Designing an antibody against a Clostridiaceae monooxygenase

An arginine on a helix of antibiotic biosynthesis monooxygenase, from a Clostridiaceae bacterium, meets several light-chain residues of the starting antibody Fv. The heavy chain covers neighboring helices and reaches a loop and strand. All structures and binding effects here are computed estimates that await experimental testing.

Target: MKTIIADFKVMPNKLEQFLSLAKELHSKTLTEEGNVSYIFCKKPDSTYDFAFFEVWHDDLAIEKHNRSEHFTRLIPQMVELCEGEPIVQMYEVYNFEAD

Starting antibody: VH: QVQLQQSRAELARPGASVKMSCKASGYNFIAYNTQWVKQRPGQALEWIGYIFPLKGETKNNQKFKDKATLTADKSSSTAYMQLSSLTSDDSAVYYCARNGGGMEYWGQGTTLTVSS VL: DIVLTQSPAILSVTPGDSVSLSCRASQSVGDDLHWYQQRSHESPRLLITYDGKLASGIPSRFSGNGSGTDFTLNINSVETEDFGMYFCQQDDVLPLTFGGGTKLEIK

A model of the two together, with the target as the first chain:
Amino acid sequence: MKTIIADFKVMPNKLEQFLSLAKELHSKTLTEEGNVSYIFCKKPDSTYDFAFFEVWHDDLAIEKHNRSEHFTRLIPQMVELCEGEPIVQMYEVYNFEAD
Amino acid sequence: QVQLQQSRAELARPGASVKMSCKASGYNFIAYNTQWVKQRPGQALEWIGYIFPLKGETKNNQKFKDKATLTADKSSSTAYMQLSSLTSDDSAVYYCARNGGGMEYWGQGTTLTVSS
Amino acid sequence: DIVLTQSPAILSVTPGDSVSLSCRASQSVGDDLHWYQQRSHESPRLLITYDGKLASGIPSRFSGNGSGTDFTLNINSVETEDFGMYFCQQDDVLPLTFGGGTKLEIK
């Protein structure tokens, strides 16, 4: 399994537009067979800092998501509403029992 | 306003390498997949691969794994494709395209001619 | 690799005719099939995207239908600007693949 953290810093005057797009991205991503978890979070000490905390079955699930209609339509619009480039980090789920 | 401007035509000898460019303007380059496609005269289109700068993702068609190397420069909004070990079979038009619900915007193409 | 078979290879018509172009996939691609037009000496142009959706700026005389393995591009009342090559392309699994094309030519 793979974990992604995607951070967005939203422009103050673009918050309503961003949240509308994020809501659609969230609900459509939850329909994907390869998605294990997709949680949209707000940083508690900021009005404009948000993140998706994502868990995917494997790399194929992520590749399919990155080519999906909803991702390719919505993500570019969301990025335009942000200050700077969103920060995306990937992790592999560590299995302590496999050692 | 969305534009993909490709580098000019290339003439190369067998065994050489070439590096083509695809400069994006009028949109946020990092937020889209940039695709590369080959077309030999009178033939169908062949997918080479794509690069997605936001997620640092690069995918190649296995057919082109040892032929084509895809890179991007975020600061110049430019995608690159290097073709190595050229043969006459590499003579074609090469397109870049922005993928955002299909390949909705295409560059003008770069013609590569490989001759001895 | 998913093979897309387009038929007919060549379609000769008079302006004003309505035509249908076929694309068959070697396995199901769901709704992830796109159609492109390529006129002589031009780059391809997206016509139809996911689930038969018409691309931005494309005339309504173009429509796409089908799902799974059998897809159709329809052109109602062909205009002189419509002559050229038409390709289907699947986006379900890597590698992305294109059909061999259908040439639409004037009779």

H: and L: mark heavy- and light-chain residues, numbered sequentially along each chain. Unprefixed residues, such as that arginine, R67, belong to the target. Each candidate is made from and compared with the current lead, initially the starting antibody.

1. Problem: What follows from L:Y50→E in CDR-L2 and L:L94→Q in CDR-L3? Solution: Predicted affinity is far lower, with no reliable pose. In the lead, L:Y50 hydrogen-bonds to the R67 backbone and rests against E69, while L:L94 lies against R67. Both substitutions give up nonpolar surface, and the glutamate may also repel E69.

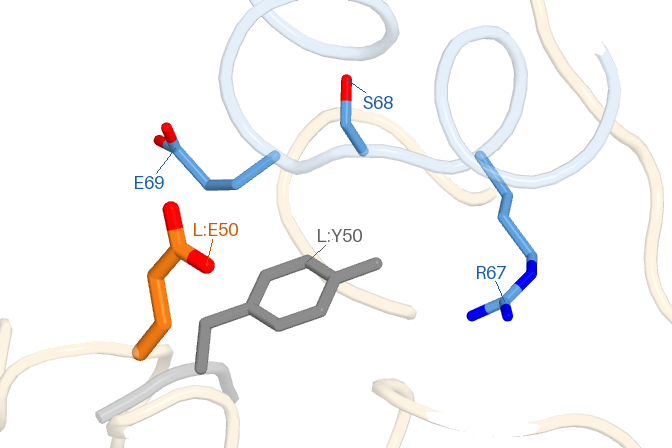
L:Y50→E beside R67, S68 and E69, with the old side chain gray, the new one orange and target residues blue. Each close-up shows one of several predicted models, with close polar atoms joined by dashes; the text counts only contacts that most of the models share.

2. Problem: How do H:F52→N in CDR-H2, L:Y50→L and L:D91→E in CDR-L3 fare? Solution: The candidate is predicted to bind far more weakly and cannot be placed confidently. The lead's H:F52 contacts N66 and F71, and L:D91 bonds to R67 through its backbone. Removing two aromatic rings may cost packing, but no substitution is isolated.

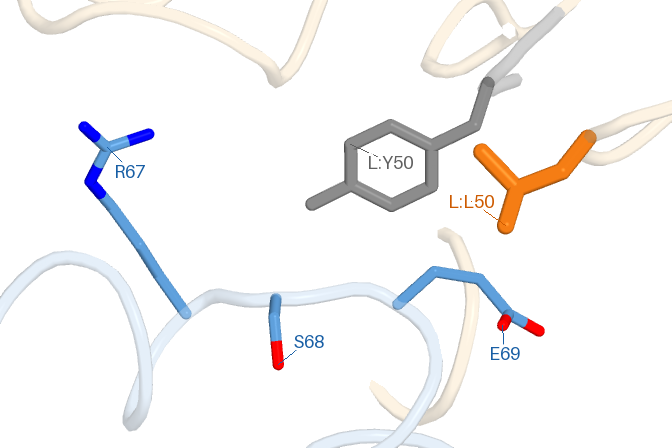
L:Y50→L with R67, S68 and E69.

3. Problem: What about H:Y32→H in CDR-H1, L:Y50→L and L:D92→N in CDR-L3? Solution: This is a much poorer predicted binder, and its pose is uncertain. The substitutions alter the ring against P76, remove the tyrosine that bonds to R67 and neutralize the salt-bridge partner of K64. Any could contribute.

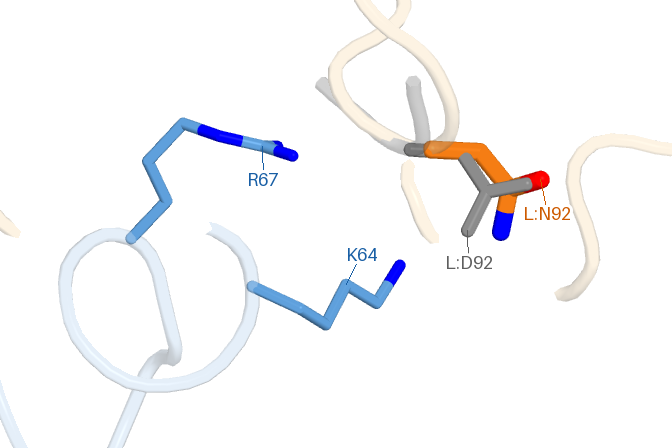
L:D92→N near K64 and R67, overlaid on the lead's pose.

4. Problem: What happens with H:N28→W in CDR-H1 and H:K55→S in CDR-H2? Solution: The pair is predicted to impair binding severely, leaving no dependable pose. In the lead, H:N28 hydrogen-bonds to E80, and H:K55 bonds to N66 while lying across F71 and V88. Serine is probably too short for that surface, and tryptophan may be too bulky beside E80.

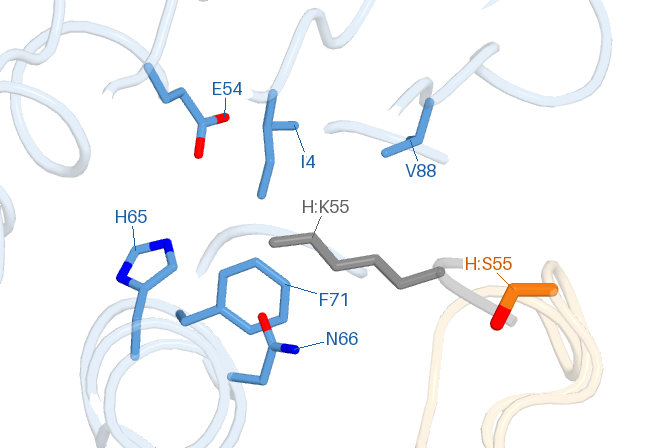
H:K55→S near N66, F71 and V88, overlaid on the lead's pose.

5. Problem: Do H:Y50→L in CDR-H2 and H:G100→S in CDR-H3 matter? Solution: Predicted affinity is about the same, so the lead stays. Before and after, the first position only grazes R67 and the second T72. The leucine also brushes E63, and H:N33 gains a hydrogen bond to the N66 backbone, without evident benefit.

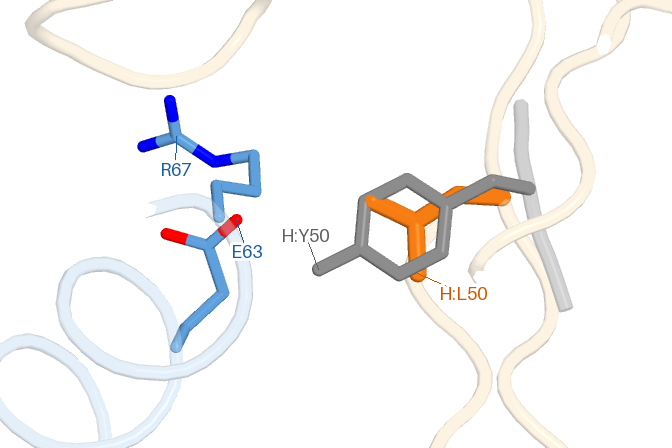
H:Y50→L with E63 and R67.

6. Problem: What is the effect of H:Y32→F with H:F52→Y? Solution: The candidate is predicted to bind more weakly and lacks a trustworthy pose. The ring against P76 loses a hydroxyl, and the ring against N66 and F71 gains one. Burying a polar group near F71 could be costly, though the two effects are not separated.

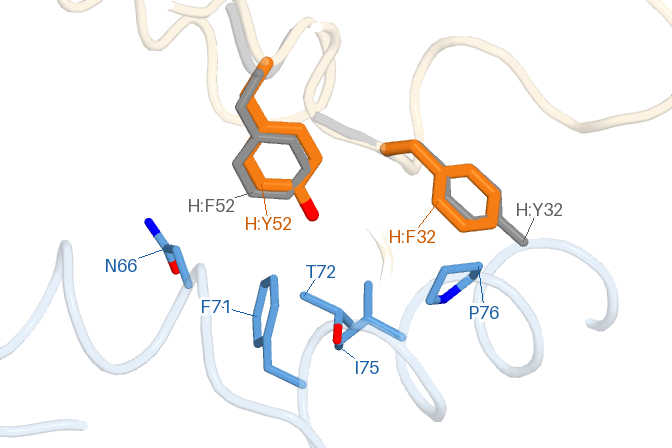
H:F52→Y and H:Y32→F with N66, F71 and P76.

7. Problem: How do H:N28→T and H:N99→D in CDR-H3 compare with the lead? Solution: Predicted affinity is higher, and this becomes the current lead. Threonine keeps the hydrogen bond to E80, while H:99 has no steady target contact in either form. The contacts do not explain the gain.

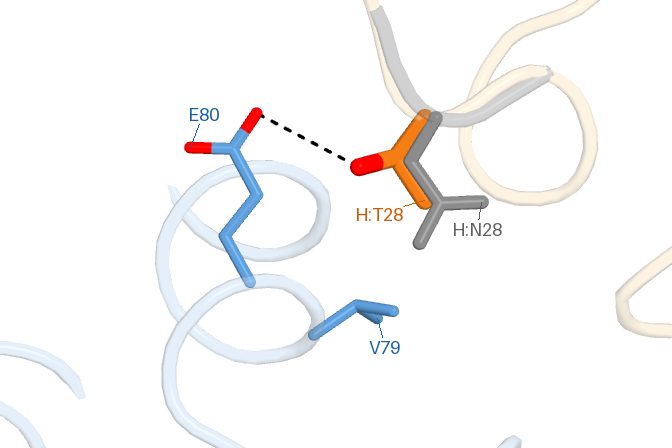
H:N28→T with V79 and E80.

8. Problem: What comes of H:G101→V in CDR-H3, L:D91→N and L:D92→E? Solution: The trio is predicted to improve binding and is carried forward. Where glycine only skimmed T72, valine packs against E69, T72 and R73, and the H:G100 backbone now bonds to T72. Both light-chain positions keep backbone bonds to R67. The added packing plausibly outweighs losing the L:D92 salt bridge to K64 and the L:Y50 bond to R67.

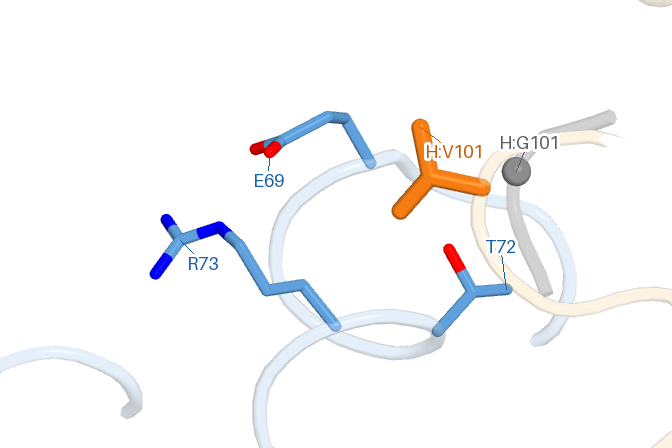
H:G101→V with E69, T72 and R73.

9. Problem: What do H:L54→E in CDR-H2 and H:G100→S do? Solution: Predicted affinity falls sharply, and no convincing pose emerges. H:L54 sits against nonpolar P86 and V88, a poor setting for a charge, especially near E85. That makes glutamate the likelier cause, since the serine was tolerated in candidate 5, although H:G100 has since gained its bond to T72.

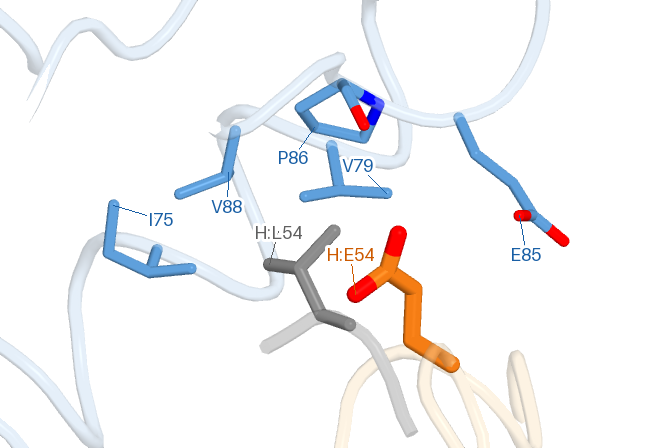
H:L54→E with E85, P86 and V88.

10. Problem: How does H:K55→M fare alongside L:V93→D in CDR-L3? Solution: This is a better predicted binder and becomes the current lead. Methionine gives up the hydrogen bond to N66 and contact with F71, but still packs against N66 and V88 without bringing a charge. Aspartate replaces a glancing contact with R67 by a salt bridge to K64. Either change may help.

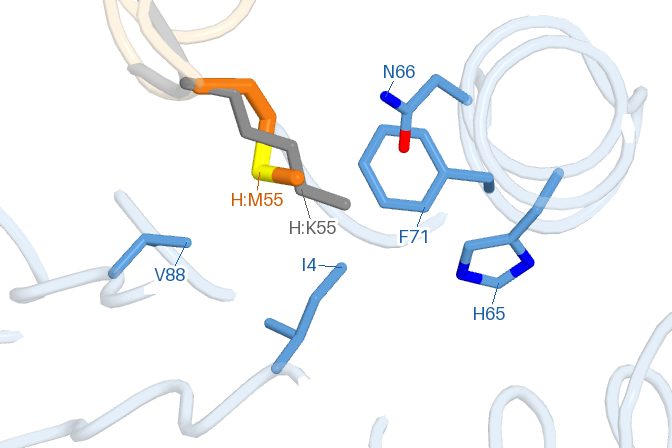
H:K55→M with N66, F71 and V88.

11. Problem: What results from H:Y50→W and H:G100→D? Solution: The candidate is predicted to bind much more weakly. Tryptophan keeps the packing that H:Y50 now makes with R67 and adds E63, while aspartate preserves the backbone bond to T72. These contacts do not account for the drop; crowding or a partly buried charge might.

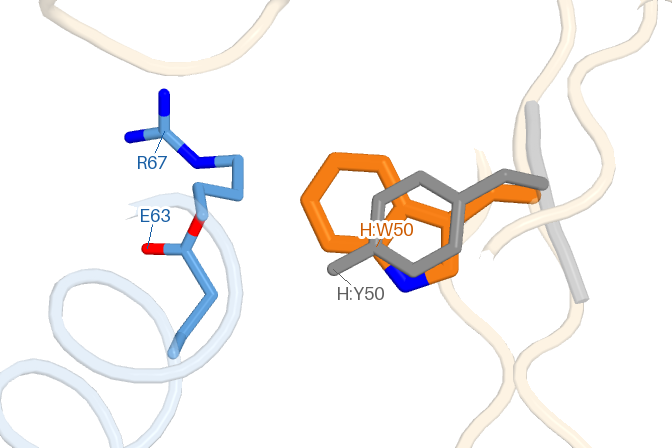
H:Y50→W with E63 and R67.

12. Problem: What about L:N91→E and L:L96→A, both in CDR-L3? Solution: They are predicted to impair binding greatly. The backbone bond from L:91 to R67 survives, but alanine loses leucine's light touch on R67. H:Y50 also comes away from R67 and L:L94 from E63, while H:E57 sits close to the like-charged E63. The packing around the arginine appears to loosen.

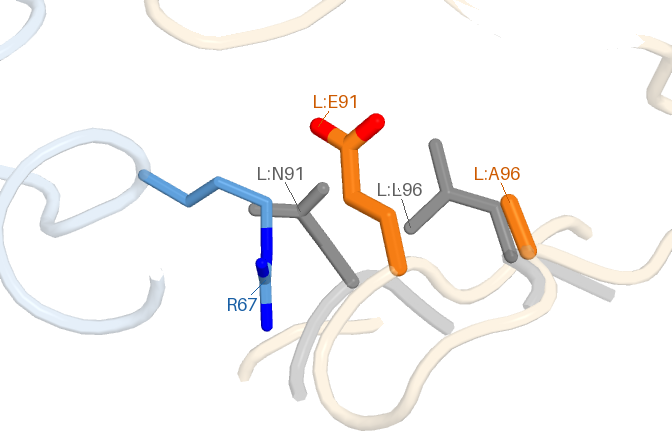
L:N91→E and L:L96→A with R67.

13. Problem: What follows from H:F52→L with L:G52→N in CDR-L2? Solution: The candidate is predicted to bind more tightly and takes over as lead. Leucine keeps the contacts with N66 and F71, and its smaller size may let neighbors settle: H:M55 reaches F71 and H:E57 packs against N66. L:Y50 gains a bond to the E69 backbone, while L:E92 loses its bond to R67. L:52 makes no steady contact either way, though an indirect effect is possible.

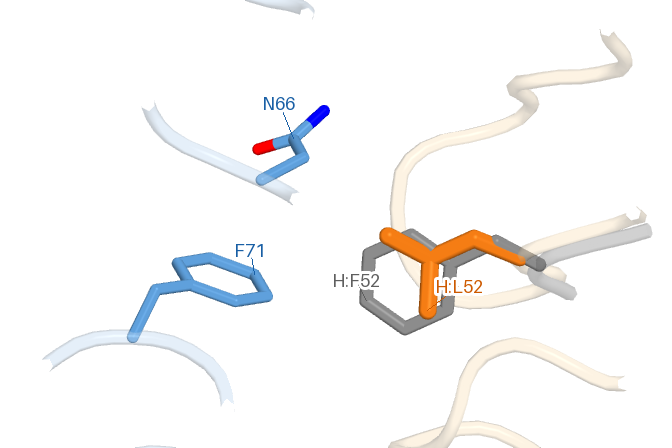
H:F52→L with N66 and F71.

14. Problem: What is the effect of H:T58→I in CDR-H2 and H:E104→D in CDR-H3? Solution: Predicted binding is essentially unchanged, and neither is kept. Both positions lack steady target contacts before and after.

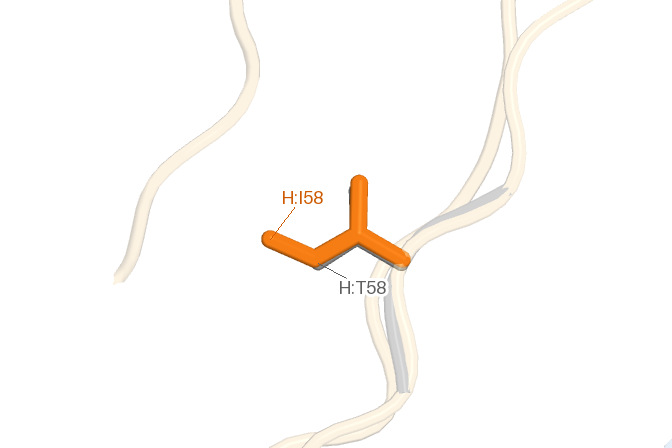
H:T58→I, with no target residue close enough to draw.

15. Problem: How do H:G56→S in CDR-H2 and L:V29→I in CDR-L1 fare? Solution: The candidate is a comparable predicted binder, so the lead remains. Neither the added hydroxyl nor the extra carbon engages the target.

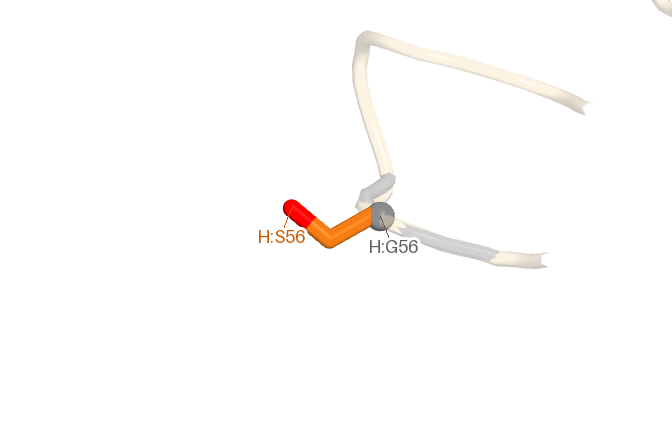
H:G56→S, with no target residue close enough to draw.

16. Problem: What happens when H:E104→D is paired with L:V29→I? Solution: Predicted affinity holds level, and the lead is retained. Both are conservative substitutions that again make no lasting target contact.

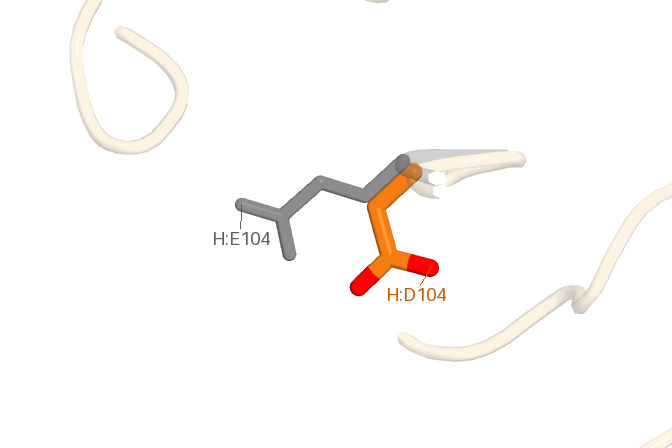
H:E104→D, with no target residue close enough to draw.

17. Problem: What comes of L:N91→D and L:E92→D? Solution: Predicted affinity is lower. In the lead, L:N91 hydrogen-bonds to both the backbone and side chain of R67; aspartate keeps only the bond from its own backbone. Unlike an amide, a carboxylate cannot donate to a backbone carbonyl, which may explain part of the loss. L:D92 merely brushes K64 and R67, and L:D93 loses its salt bridge to K64.

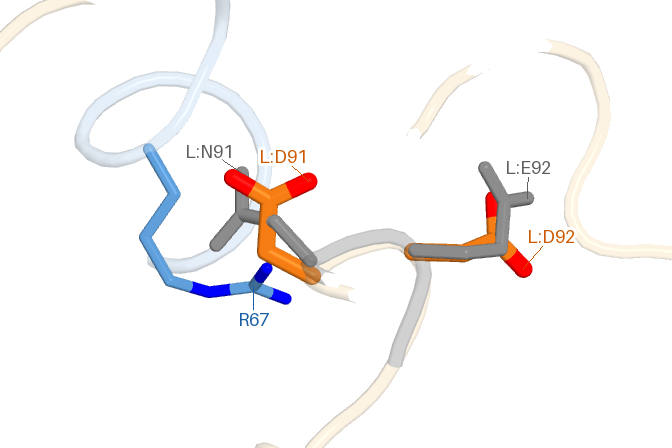
L:N91→D and L:E92→D with R67.

The best design is candidate 13, with a confidently modelled interface and far higher predicted affinity than the start. It carries H:N28→T, H:F52→L, H:K55→M, H:N99→D, H:G101→V, L:G52→N, L:D91→N, L:D92→E and L:V93→D.

Final antibody: VH: QVQLQQSRAELARPGASVKMSCKASGYTFIAYNTQWVKQRPGQALEWIGYILPLMGETKNNQKFKDKATLTADKSSSTAYMQLSSLTSDDSAVYYCARDGVGMEYWGQGTTLTVSS VL: DIVLTQSPAILSVTPGDSVSLSCRASQSVGDDLHWYQQRSHESPRLLITYDNKLASGIPSRFSGNGSGTDFTLNINSVETEDFGMYFCQQNEDLPLTFGGGTKLEIK

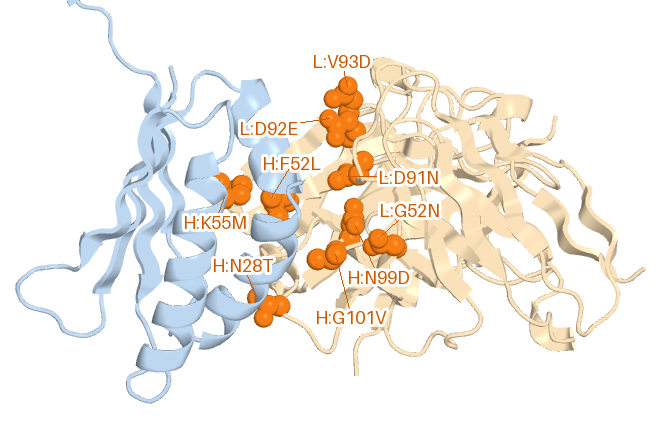
The final complex, with the target pale blue, the binder pale orange and side chains that differ from the start as orange spheres.

What does this target want? Substitutions were tested in groups, so individual preferences remain inferences. Around R67, the predictions favor a neutral amide at L:91, with H:Y50 and L:L94 packed alongside and L:L96 retained. They favor tyrosine at L:50 against E69, and nonpolar side chains at H:52, H:54 and H:55 (leucine, leucine and methionine) over N66, F71, P86 and V88. In CDR-H3, they favor glycine at H:100 bonding to T72 and valine at H:101 against R73. H:Y32 covers P76, and salt bridges join L:D93 to K64, H:K59 to E63 and the framework's H:K74 to E85.

The predictions argue against acids at L:91, H:54 or H:100, polar replacements at H:52, serine at H:55, tryptophan at H:28 or H:50, and replacing L:Y50. A positive target residue does not make every nearby position a good home for a negative charge.